# An antibody Fv against prostate and testis expressed protein 1

The binder covered a surface of loops, edged by strands and a short helix, on prostate and testis expressed protein 1 from bears (Ursidae). All structures and binding outcomes here came from computation, and none was measured experimentally.

Target, possibly a single domain: MTDIVQCRMCHIQFPGERCSRGRGICTAAEDEGCMTGRIFKKDGTLWLTFMGCLKNCANVDKIKWSVYWVKFRCCRGYDLCNEIL

Starting Fv: VH: EVQLQQSGPELVKPGASVKMSCKASGYTSTSSSIHWNKQSHGKSLEWIGYIVPSGDEIGYNHKFKGKATLTVDKSSSTAYMDVRTLTSEDSAVYYCGRDYRNSGLYWGQGTTLTVSS VL: DVLMTQTPLSLPVSLGDQASISCRSSQTYDDPYVKNYVEWYLQKPGQSPKLLIYKTSNRFSGVPDRFSGSGSGTDFTLKISRVEAEDLGVYYCFQRFRRQFTFGGGTKLEIK

Predicted structure:
């Protein structure tokens, strides 16, 4: 029996808006978690949010990407937990 | 198979706090959450909250937030629940349960808490 | 808050009878692709609850095939095709709805 949690999927969500593209559900396998990722501009403002299932999901505060930086948050305790990350 | 051993019965006075333990023995998965449930005498079960094995994801029933605090000691595979500001309404059997990622709970034997003046 | 209404509260039976227990939730997901599941537990006198059915219809390891679960949406049922003495006790349904994990009020299966 493999543990399964249902996660929110969203490929692109702009600040203050509902999911623009790729709204759905993914099922996290035993080695996955629900993820919410955020990309910030150089000045610290939020550019976009994305959500899904991620293998070996771990909280990461800062991944530099050119003039942007990316933050991940993970959860697995209940269905759609990543909607409020 | 995993077995859960809970700490022994507690008799405490109103206003005190109590800390209960739930120790896993045997094979354990690092992905399994520990849930806590309350059963007052002759009544149904009530969910308190969960904590993941890493200790960094915790969820509470809003009725118990501030009343119960969940922690884990990863080195000993032991989960703890601290219940504060005890009243007679906190008298119950408290169960921990191992949850395999929304698959179901495997329960400990329960800890009886009696709050009496 | 989610409310789980479990019926009946008491179910007297003779050994060998069929038994049926119902559980109704006040909440289900408004997303058509999100699956809504319940679990069923049996608590025998003096014991902790034990898992019978997970994800609505799957029997847990070692559970006899006389137990079956069904349902979807807000309405769920546990059936026991031929009640045996070891089946007596209190049955609970359990729903996971986001972070609201809710037990039904229980059904006592007892001899007539």
């Amino acid at each position: 029996m493999t543990d399964i949690v249902q996660c929110r999927m969203c490929h692109i969500q702009f600040p203050g808006e509902r999911c623009s593209r790729g709204r759905g559900i993914c099922t996290a396998a035993e080695d996955e978690g629900c993820m919410t990722g955020r990309i910030f501009k150089k000045d610290g403002t939020l550019w976009l949010t994305f959500m899904g299932c991620l293998k070996n999901c771990a909280n990461v505060d800062k991944i530099k990407w050119s003039v942007y930086w990316v933050k991940f948050r993970c959860c697995r305790g209940y269905d759609l937990c990543n909607e409020i990350l | 198979e995993v077995q859960l051993q809970q700490s022994g019965p507690e008799l405490v006075k109103p206003g005190a706090s109590v800390k209960m333990s739930c120790k896993a023995s045997g094979y354990t998965s690092t992905s399994s959450s520990i849930h806590w449930n309350k059963q007052s005498h002759g009544k149904s079960l009530e969910w308190i909250g969960y904590i993941v094995p890493s200790g960094d994801e915790i969820g509470y029933n809003h009725k118990f937030k501030g009343k119960a605090t969940l922690t884990v000691d990863k080195s000993s595979s032991t989960a703890y629940m601290d219940v504060r500001t005890l009243t007679s309404e906190d008298s119950a059997v408290y169960y921990c349960g191992r949850d395999y990622r929304n698959s179901g709970l495997y329960w400990g034997q329960g800890t009886t808490l009696t709050v009496s003046s | 808050d989610v409310l789980m209404t479990q019926t009946p509260l008491s179910l007297p039976v003779s050994l060998g009878d069929q038994a049926s227990i119902s559980c109704r939730s006040s909440q289900t997901y408004d997303d058509p692709y999100v699956k809504n599941y319940v679990e069923w537990y049996l608590q025998k006198p003096g014991q902790s609850p034990k898992l019978l059915i997970y994800k609505t219809s799957n029997r847990f390891s070692g559970v006899p095939d006389r137990f079956s679960g069904s349902g979807s949406g807000t309405d769920f049922t546990l059936k026991i095709s031929r009640v045996e003495a070891e089946d007596l006790g209190v049955y609970y349904c359990f729903q996971r709805f986001r972070r609201q994990f809710t037990f039904g009020g229980g059904t006592k299966l007892e001899i007539k």

H: and L: mark the binder's heavy and light chains, and target residues have no prefix. Numbering is sequential along each chain. The parent is the best design at the time of each trial.

Initially, H:Y50, L:R99 and L:F101 lay against Y78, and H:E57 hydrogen-bonded to the backbone of R76 and G77. L:D31 and L:R98 formed salt bridges with R8 and E83, respectively.

## Trial 1

With H:Y50→P/H:S103→E/L:Y29→N/L:D31→N, the predicted verdict for binding was severe impairment. The variant had no reliable pose. It gave up the tyrosines that had covered G77, Y78 and L80, along with the charge facing R8, and any of these losses could have contributed.

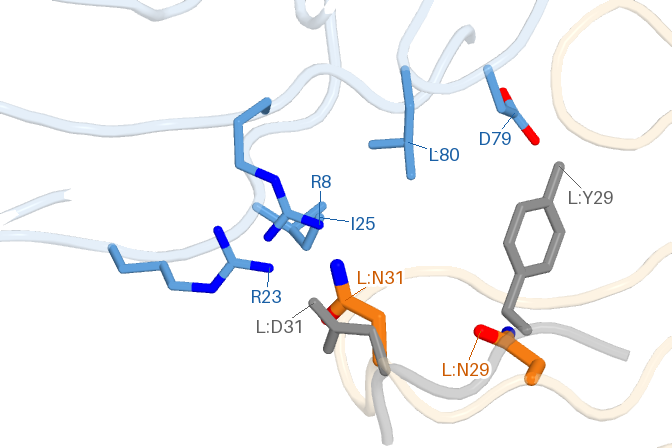
L:D31→N and L:Y29→N near R8 and L80, overlaid on the parent's pose, with old side chains gray, new ones orange and target residues blue. Only one of the repeated predictions is pictured each time, with dashes for its possible hydrogen bonds; the discussion ignores those that don't recur across predictions.

## Trial 2

The short version for H:L105→Y was better predicted binding, and it became the parent. Neither side chain at this CDR-H3 position touched the target consistently. However, H:R101 gained a salt bridge with E30 and a hydrogen bond to the M1 backbone, suggesting an indirect effect on the loop.

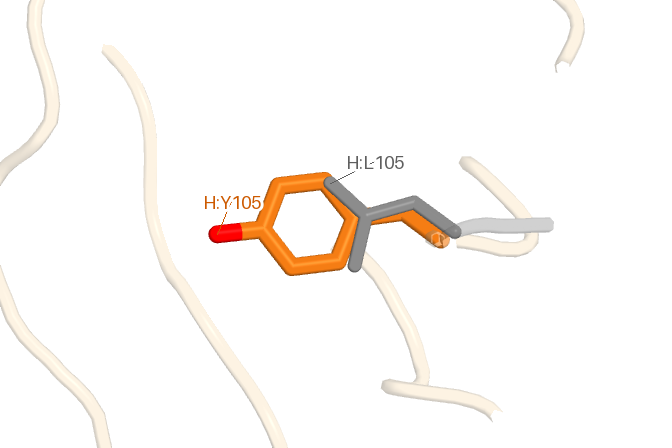
H:L105→Y, with no target residue close enough to draw.

## Trial 3

With L:D31→G in place, the binder was predicted to fall far short of the parent. Glycine removed the CDR-L1 carboxylate that had paired with R8, and no dependable pose remained. That salt bridge probably anchored the interface, although added loop flexibility may also have hurt.

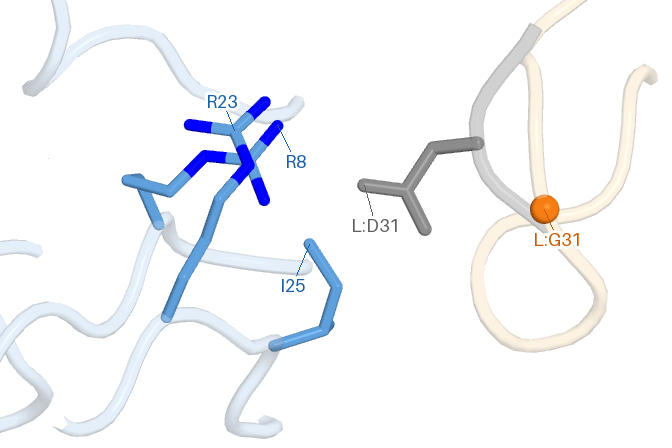
L:D31→G beside R8, R23 and I25.

## Trial 4

H:T30→K/H:S31→Y/H:Y50→N/L:K35→R came out behind the parent in the prediction. H:Y31 packed on R76 and bonded to the C57 backbone, but position 30 lost its backbone bond to R76. The smaller H:N50 only grazed G77 and no longer reached Y78, a plausible cost. L:R35 kept the bond to Q6, which used the binder's backbone.

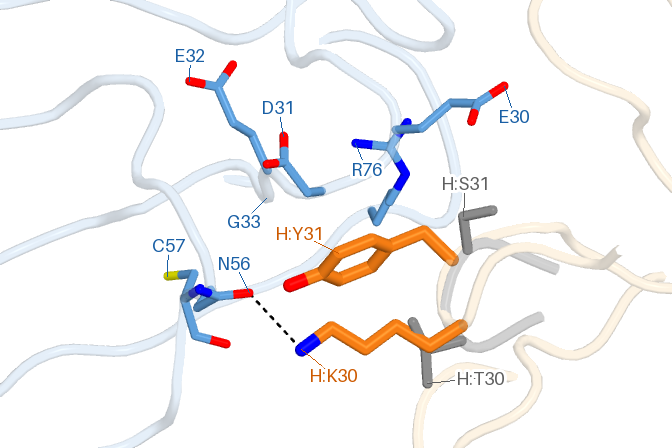
H:S31→Y and H:T30→K near E30, C57 and R76.

## Trial 5

The modelled interaction of H:S29→Y/H:R101→Y/H:N102→S/L:K35→L lost strength against the parent. In a shifted pose, H:Y101 reached D3, V5 and D79 but gave up the arginine's bonds to E30 and M1. H:S102 still touched I4 but lost the bond to the R76 backbone. The new contacts apparently did not compensate.

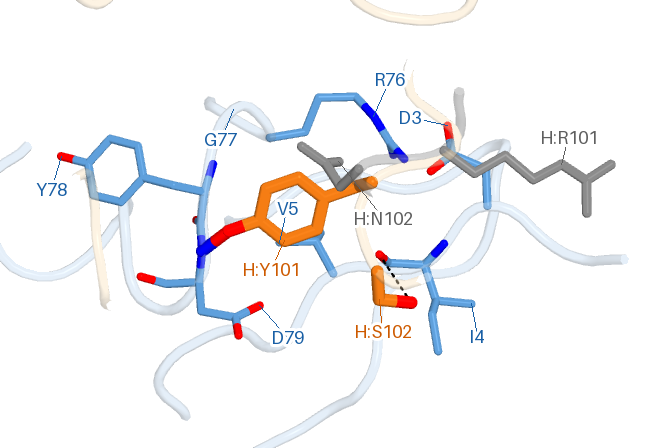
H:R101→Y and H:N102→S near I4, R76 and D79.

## Trial 6

For L:Y33→D, the computed verdict was no real change, so the parent stayed. The CDR-L1 aspartate kept contact with I25 and added salt bridges to R8 and R23. Lost packing by L:Y29 on L80 and L:V34 on I25 may have offset that gain.

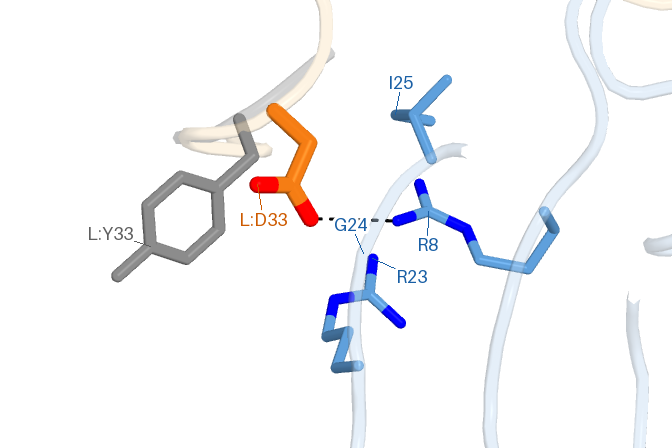
L:Y33→D near R8, R23 and I25, with the parent overlaid on the new pose.

## Trial 7

H:T30→V/L:D31→T meant, in short, much worse predicted binding. No pose could be trusted. H:T30 had bonded to R76 through its backbone, which valine retains, whereas threonine could not replace the charge facing R8. Given trial 3, the light-chain mutation was the likelier cause.

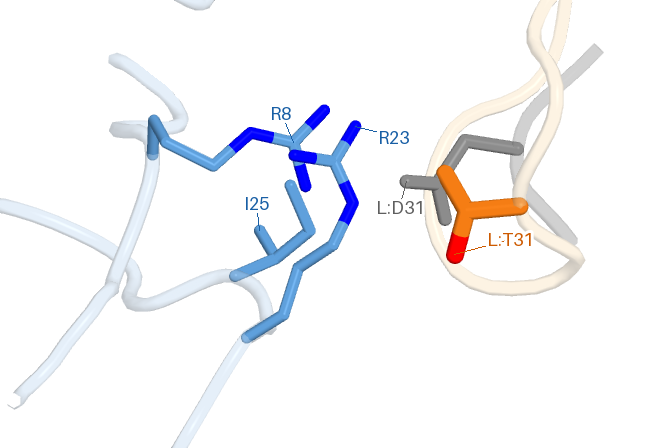
L:D31→T beside R8, R23 and I25.

## Trial 8

Carrying H:S31→N/H:N102→Y/L:Y37→P/L:R98→Y, the binder appeared in the model to underperform the parent. The pose moved, with H:N31 bonding to E30 and R76, and H:Y102 to Q6. Position 98 lost Y78 and its salt bridge with E83, and H:R101 lost its bridge with E30. Proline may also have distorted CDR-L1, but no cause was isolated.

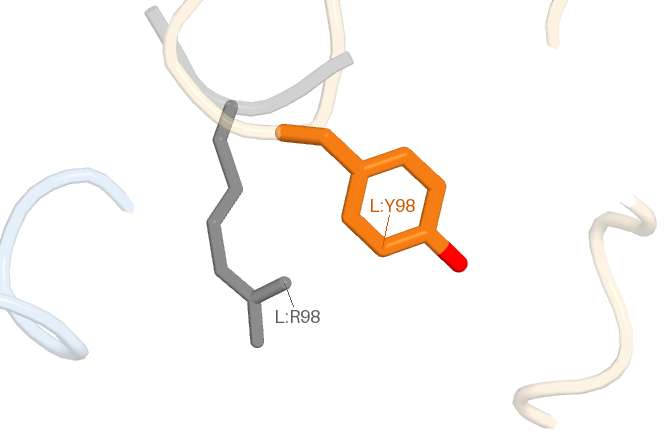
L:R98→Y, with the parent overlaid on the new pose and no target residue near enough to draw.

## Trial 9

H:V52→P/L:D31→N was expected to finish far behind the parent. Again no credible pose emerged. H:V52 had made no stable contact, though proline could have disturbed CDR-H2. Asparagine is close to aspartate in shape but neutral, so the result fitted a need for negative charge opposite R8.

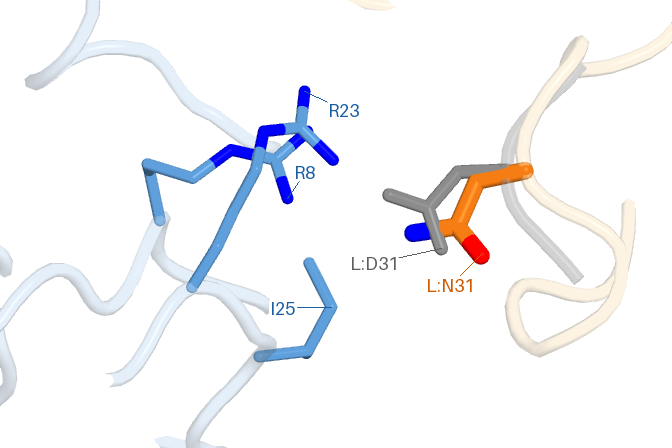
L:D31→N near R8 and R23, overlaid on the parent's pose.

## Trial 10

The predicted interaction of H:V52→F/H:N102→K gained strength, and both mutations were carried forward. The phenylalanine in CDR-H2 packed on R76 and G77, which valine had not steadily reached. H:K102 stayed on I4 but lost the bond to the R76 backbone. The ring's added packing was a plausible source of the gain, though neither mutation was tried alone.

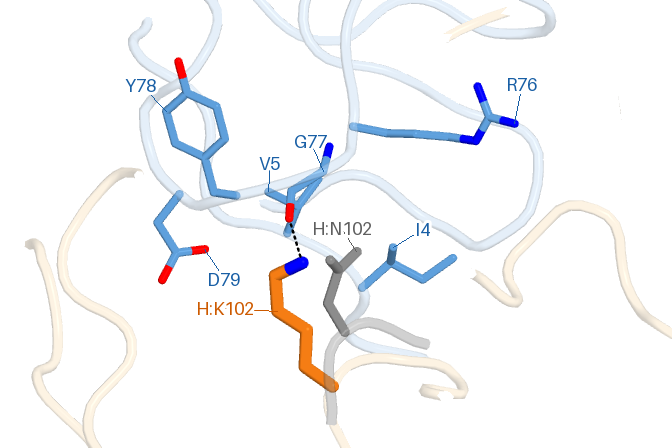
H:N102→K near I4, R76 and D79.

## Trial 11

On the new parent, L:Y33→D again drew a prediction of little change and was not kept. Aspartate touched I25 as tyrosine had, this time without salt bridges. That contact did not seem to need an aromatic ring.

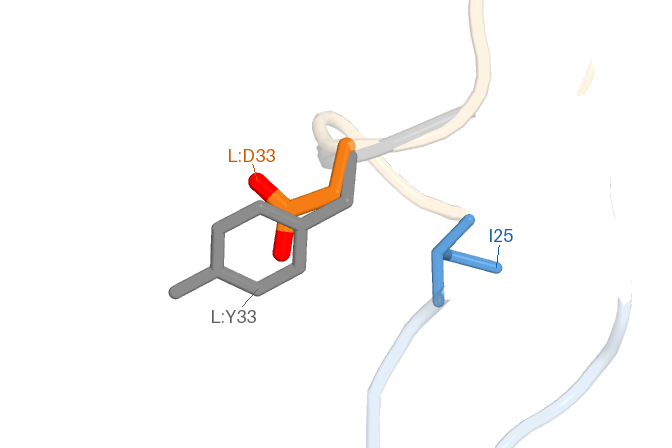
L:Y33→D next to I25.

## Trial 12

The short version for H:K102→Y was no real change in predicted binding. Tyrosine kept the I4 contact and added hydrogen bonds to Q6 and D79, while H:R101 gained a salt bridge with D79. The contacts did not explain the lack of benefit, and lysine stayed.

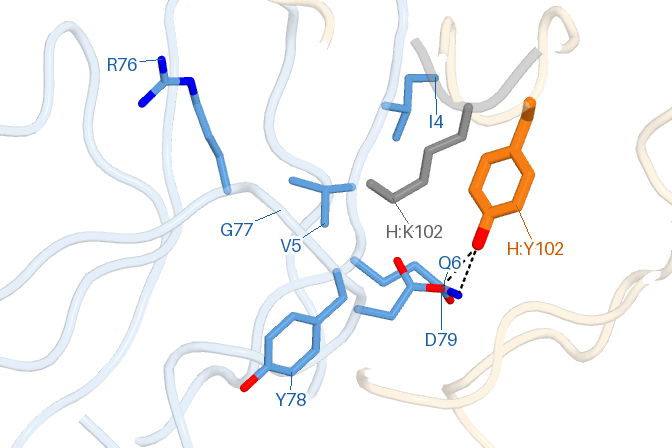
H:K102→Y near I4, Q6 and D79.

## Trial 13

With L:R98→Q, the binder was predicted to roughly match the parent, which was retained. Glutamine in CDR-L3 only brushed Y78 and D79, giving up packing on Y78 and L80 and the salt bridge with E83. Unlike the charge pair at R8, this one seemed dispensable.

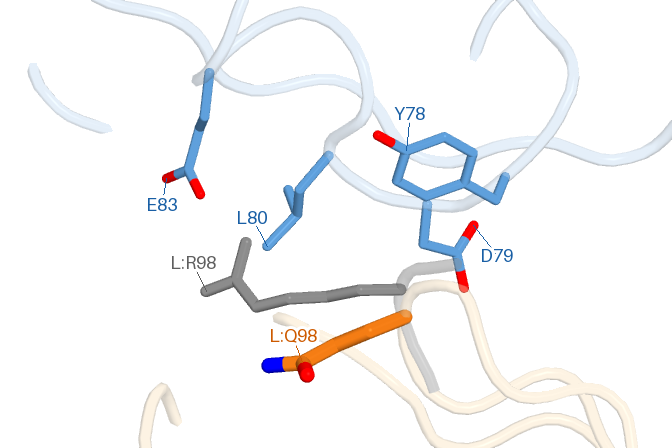
L:R98→Q near Y78, L80 and E83.

## Trial 14

H:D56→S/H:E57→F/L:K35→Y/L:R99→F came out far behind the parent in the computation. Serine lost a salt bridge with R76. H:F57 lay on C74 and C75, its ring unable to replace glutamate's hydrogen bonds to the R76 and G77 backbone. Both mutated light-chain positions kept their contacts, pointing toward the two CDR-H2 acids as the costly losses.

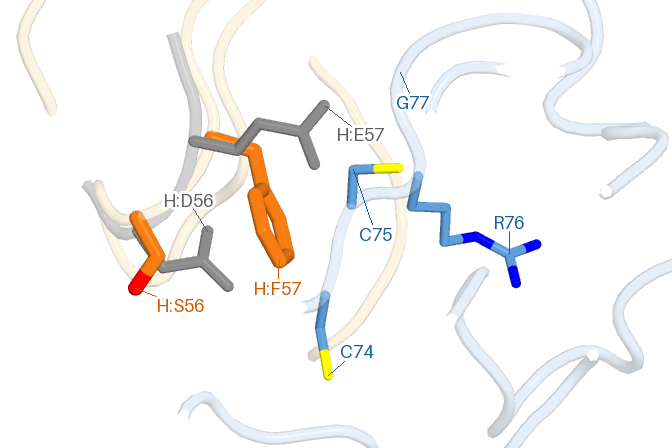
H:E57→F and H:D56→S beside C74, C75, R76 and G77.

## Trial 15

The modelled interaction of H:S33→A/H:D99→A/L:Y33→D/L:R96→K gained strength, making this the parent. H:A99 packed on T2 and D3, and L:K96 bonded to the backbone of T2 and I4, where neither old residue had held a contact. H:A33 made no lasting contact, and L:D33 only skimmed Q6 and I25. A closer fit around the target's N-terminus probably helped, with removal of an acid near D3 a possible factor.

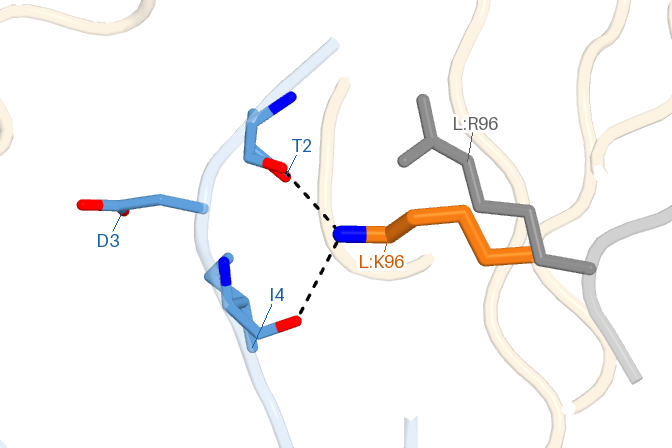
L:R96→K beside T2, D3 and I4.

## Trial 16

For H:F52→V/H:A99→D/H:Y105→D/L:R99→G, the predicted verdict was impairment. Valine lost the packing on R76 and G77, and glycine scarcely reached Y78. H:D99 placed a negative charge near D3, while H:D105 traded tyrosine's packing on M1 for a hydrogen bond to its backbone. Reduced packing and charge repulsion may both have counted.

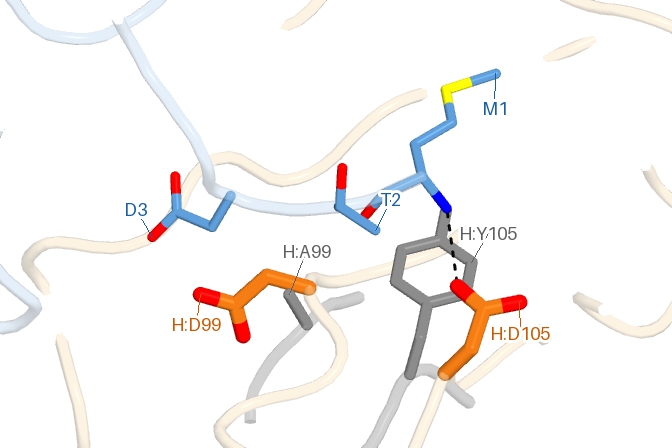
H:A99→D and H:Y105→D near M1, T2 and D3.

## Trial 17

H:F52→Q/H:E57→R/H:R101→F/L:Y29→T meant, in brief, far weaker predicted binding. H:Q52 and H:R57 no longer held R76 and G77, the arginine bonding to the C74 backbone instead. H:F101 hardly met E30, and L:T29 lost tyrosine's hydrogen bond to D79. As in trial 14, a large drop accompanied replacement of H:E57, though other mutations could have shared the blame.

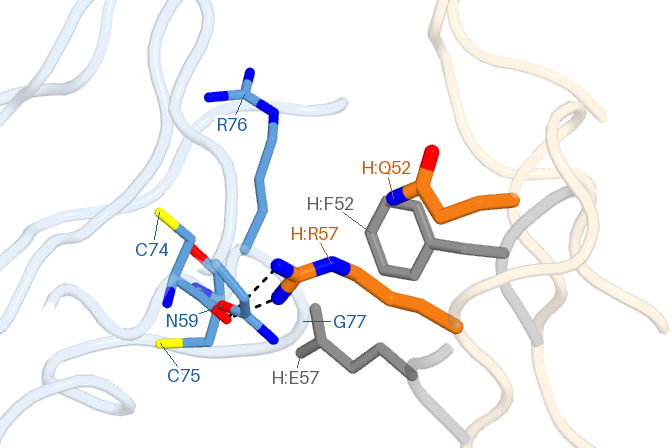
H:E57→R and H:F52→Q near C74, R76 and G77.

## The resulting design

The best design came from trial 15 and carried H:S33→A/H:V52→F/H:D99→A/H:N102→K/H:L105→Y/L:Y33→D/L:R96→K. It was predicted to bind far better than the starting Fv, with moderate confidence in the interface.

Final Fv: VH: EVQLQQSGPELVKPGASVKMSCKASGYTSTSSAIHWNKQSHGKSLEWIGYIFPSGDEIGYNHKFKGKATLTVDKSSSTAYMDVRTLTSEDSAVYYCGRAYRKSGYYWGQGTTLTVSS VL: DVLMTQTPLSLPVSLGDQASISCRSSQTYDDPDVKNYVEWYLQKPGQSPKLLIYKTSNRFSGVPDRFSGSGSGTDFTLKISRVEAEDLGVYYCFQKFRRQFTFGGGTKLEIK

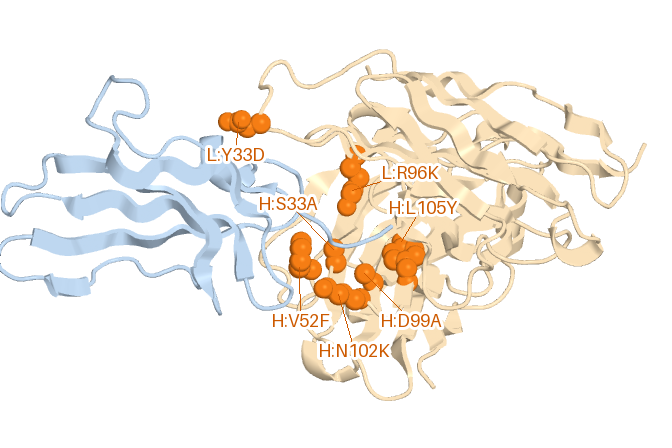
The final complex, with the target pale blue, the binder pale orange and side chains that differ from the start as orange spheres.

## What the predictions favored

The clearest preference was for aspartate at L:31, which ended up paired with both R8 and R23. Every variant with a neutral residue there lacked a reliable pose.

At R76 and G77, the predictions favored glutamate at H:57 to accept backbone hydrogen bonds, with aromatic rings at H:50 and H:52 for packing. Neighboring Y78 rested on L:R99 and L:F101. This evidence came from combined mutations, as did the support for a small neutral residue at H:99 and lysine at L:96 along T2 to I4. Tyrosine was preferred to leucine at H:105 and eventually helped enclose M1, alongside H:W47, L:F94 and L:F103.

L:33, L:98 and H:102 tolerated the single substitutions tried, and extra polar bonds alone did not ensure a predicted gain. The changes to avoid were removing the acids facing R8 and R76, shrinking the side chains over R76 to Y78, and probably placing a negative charge beside D3.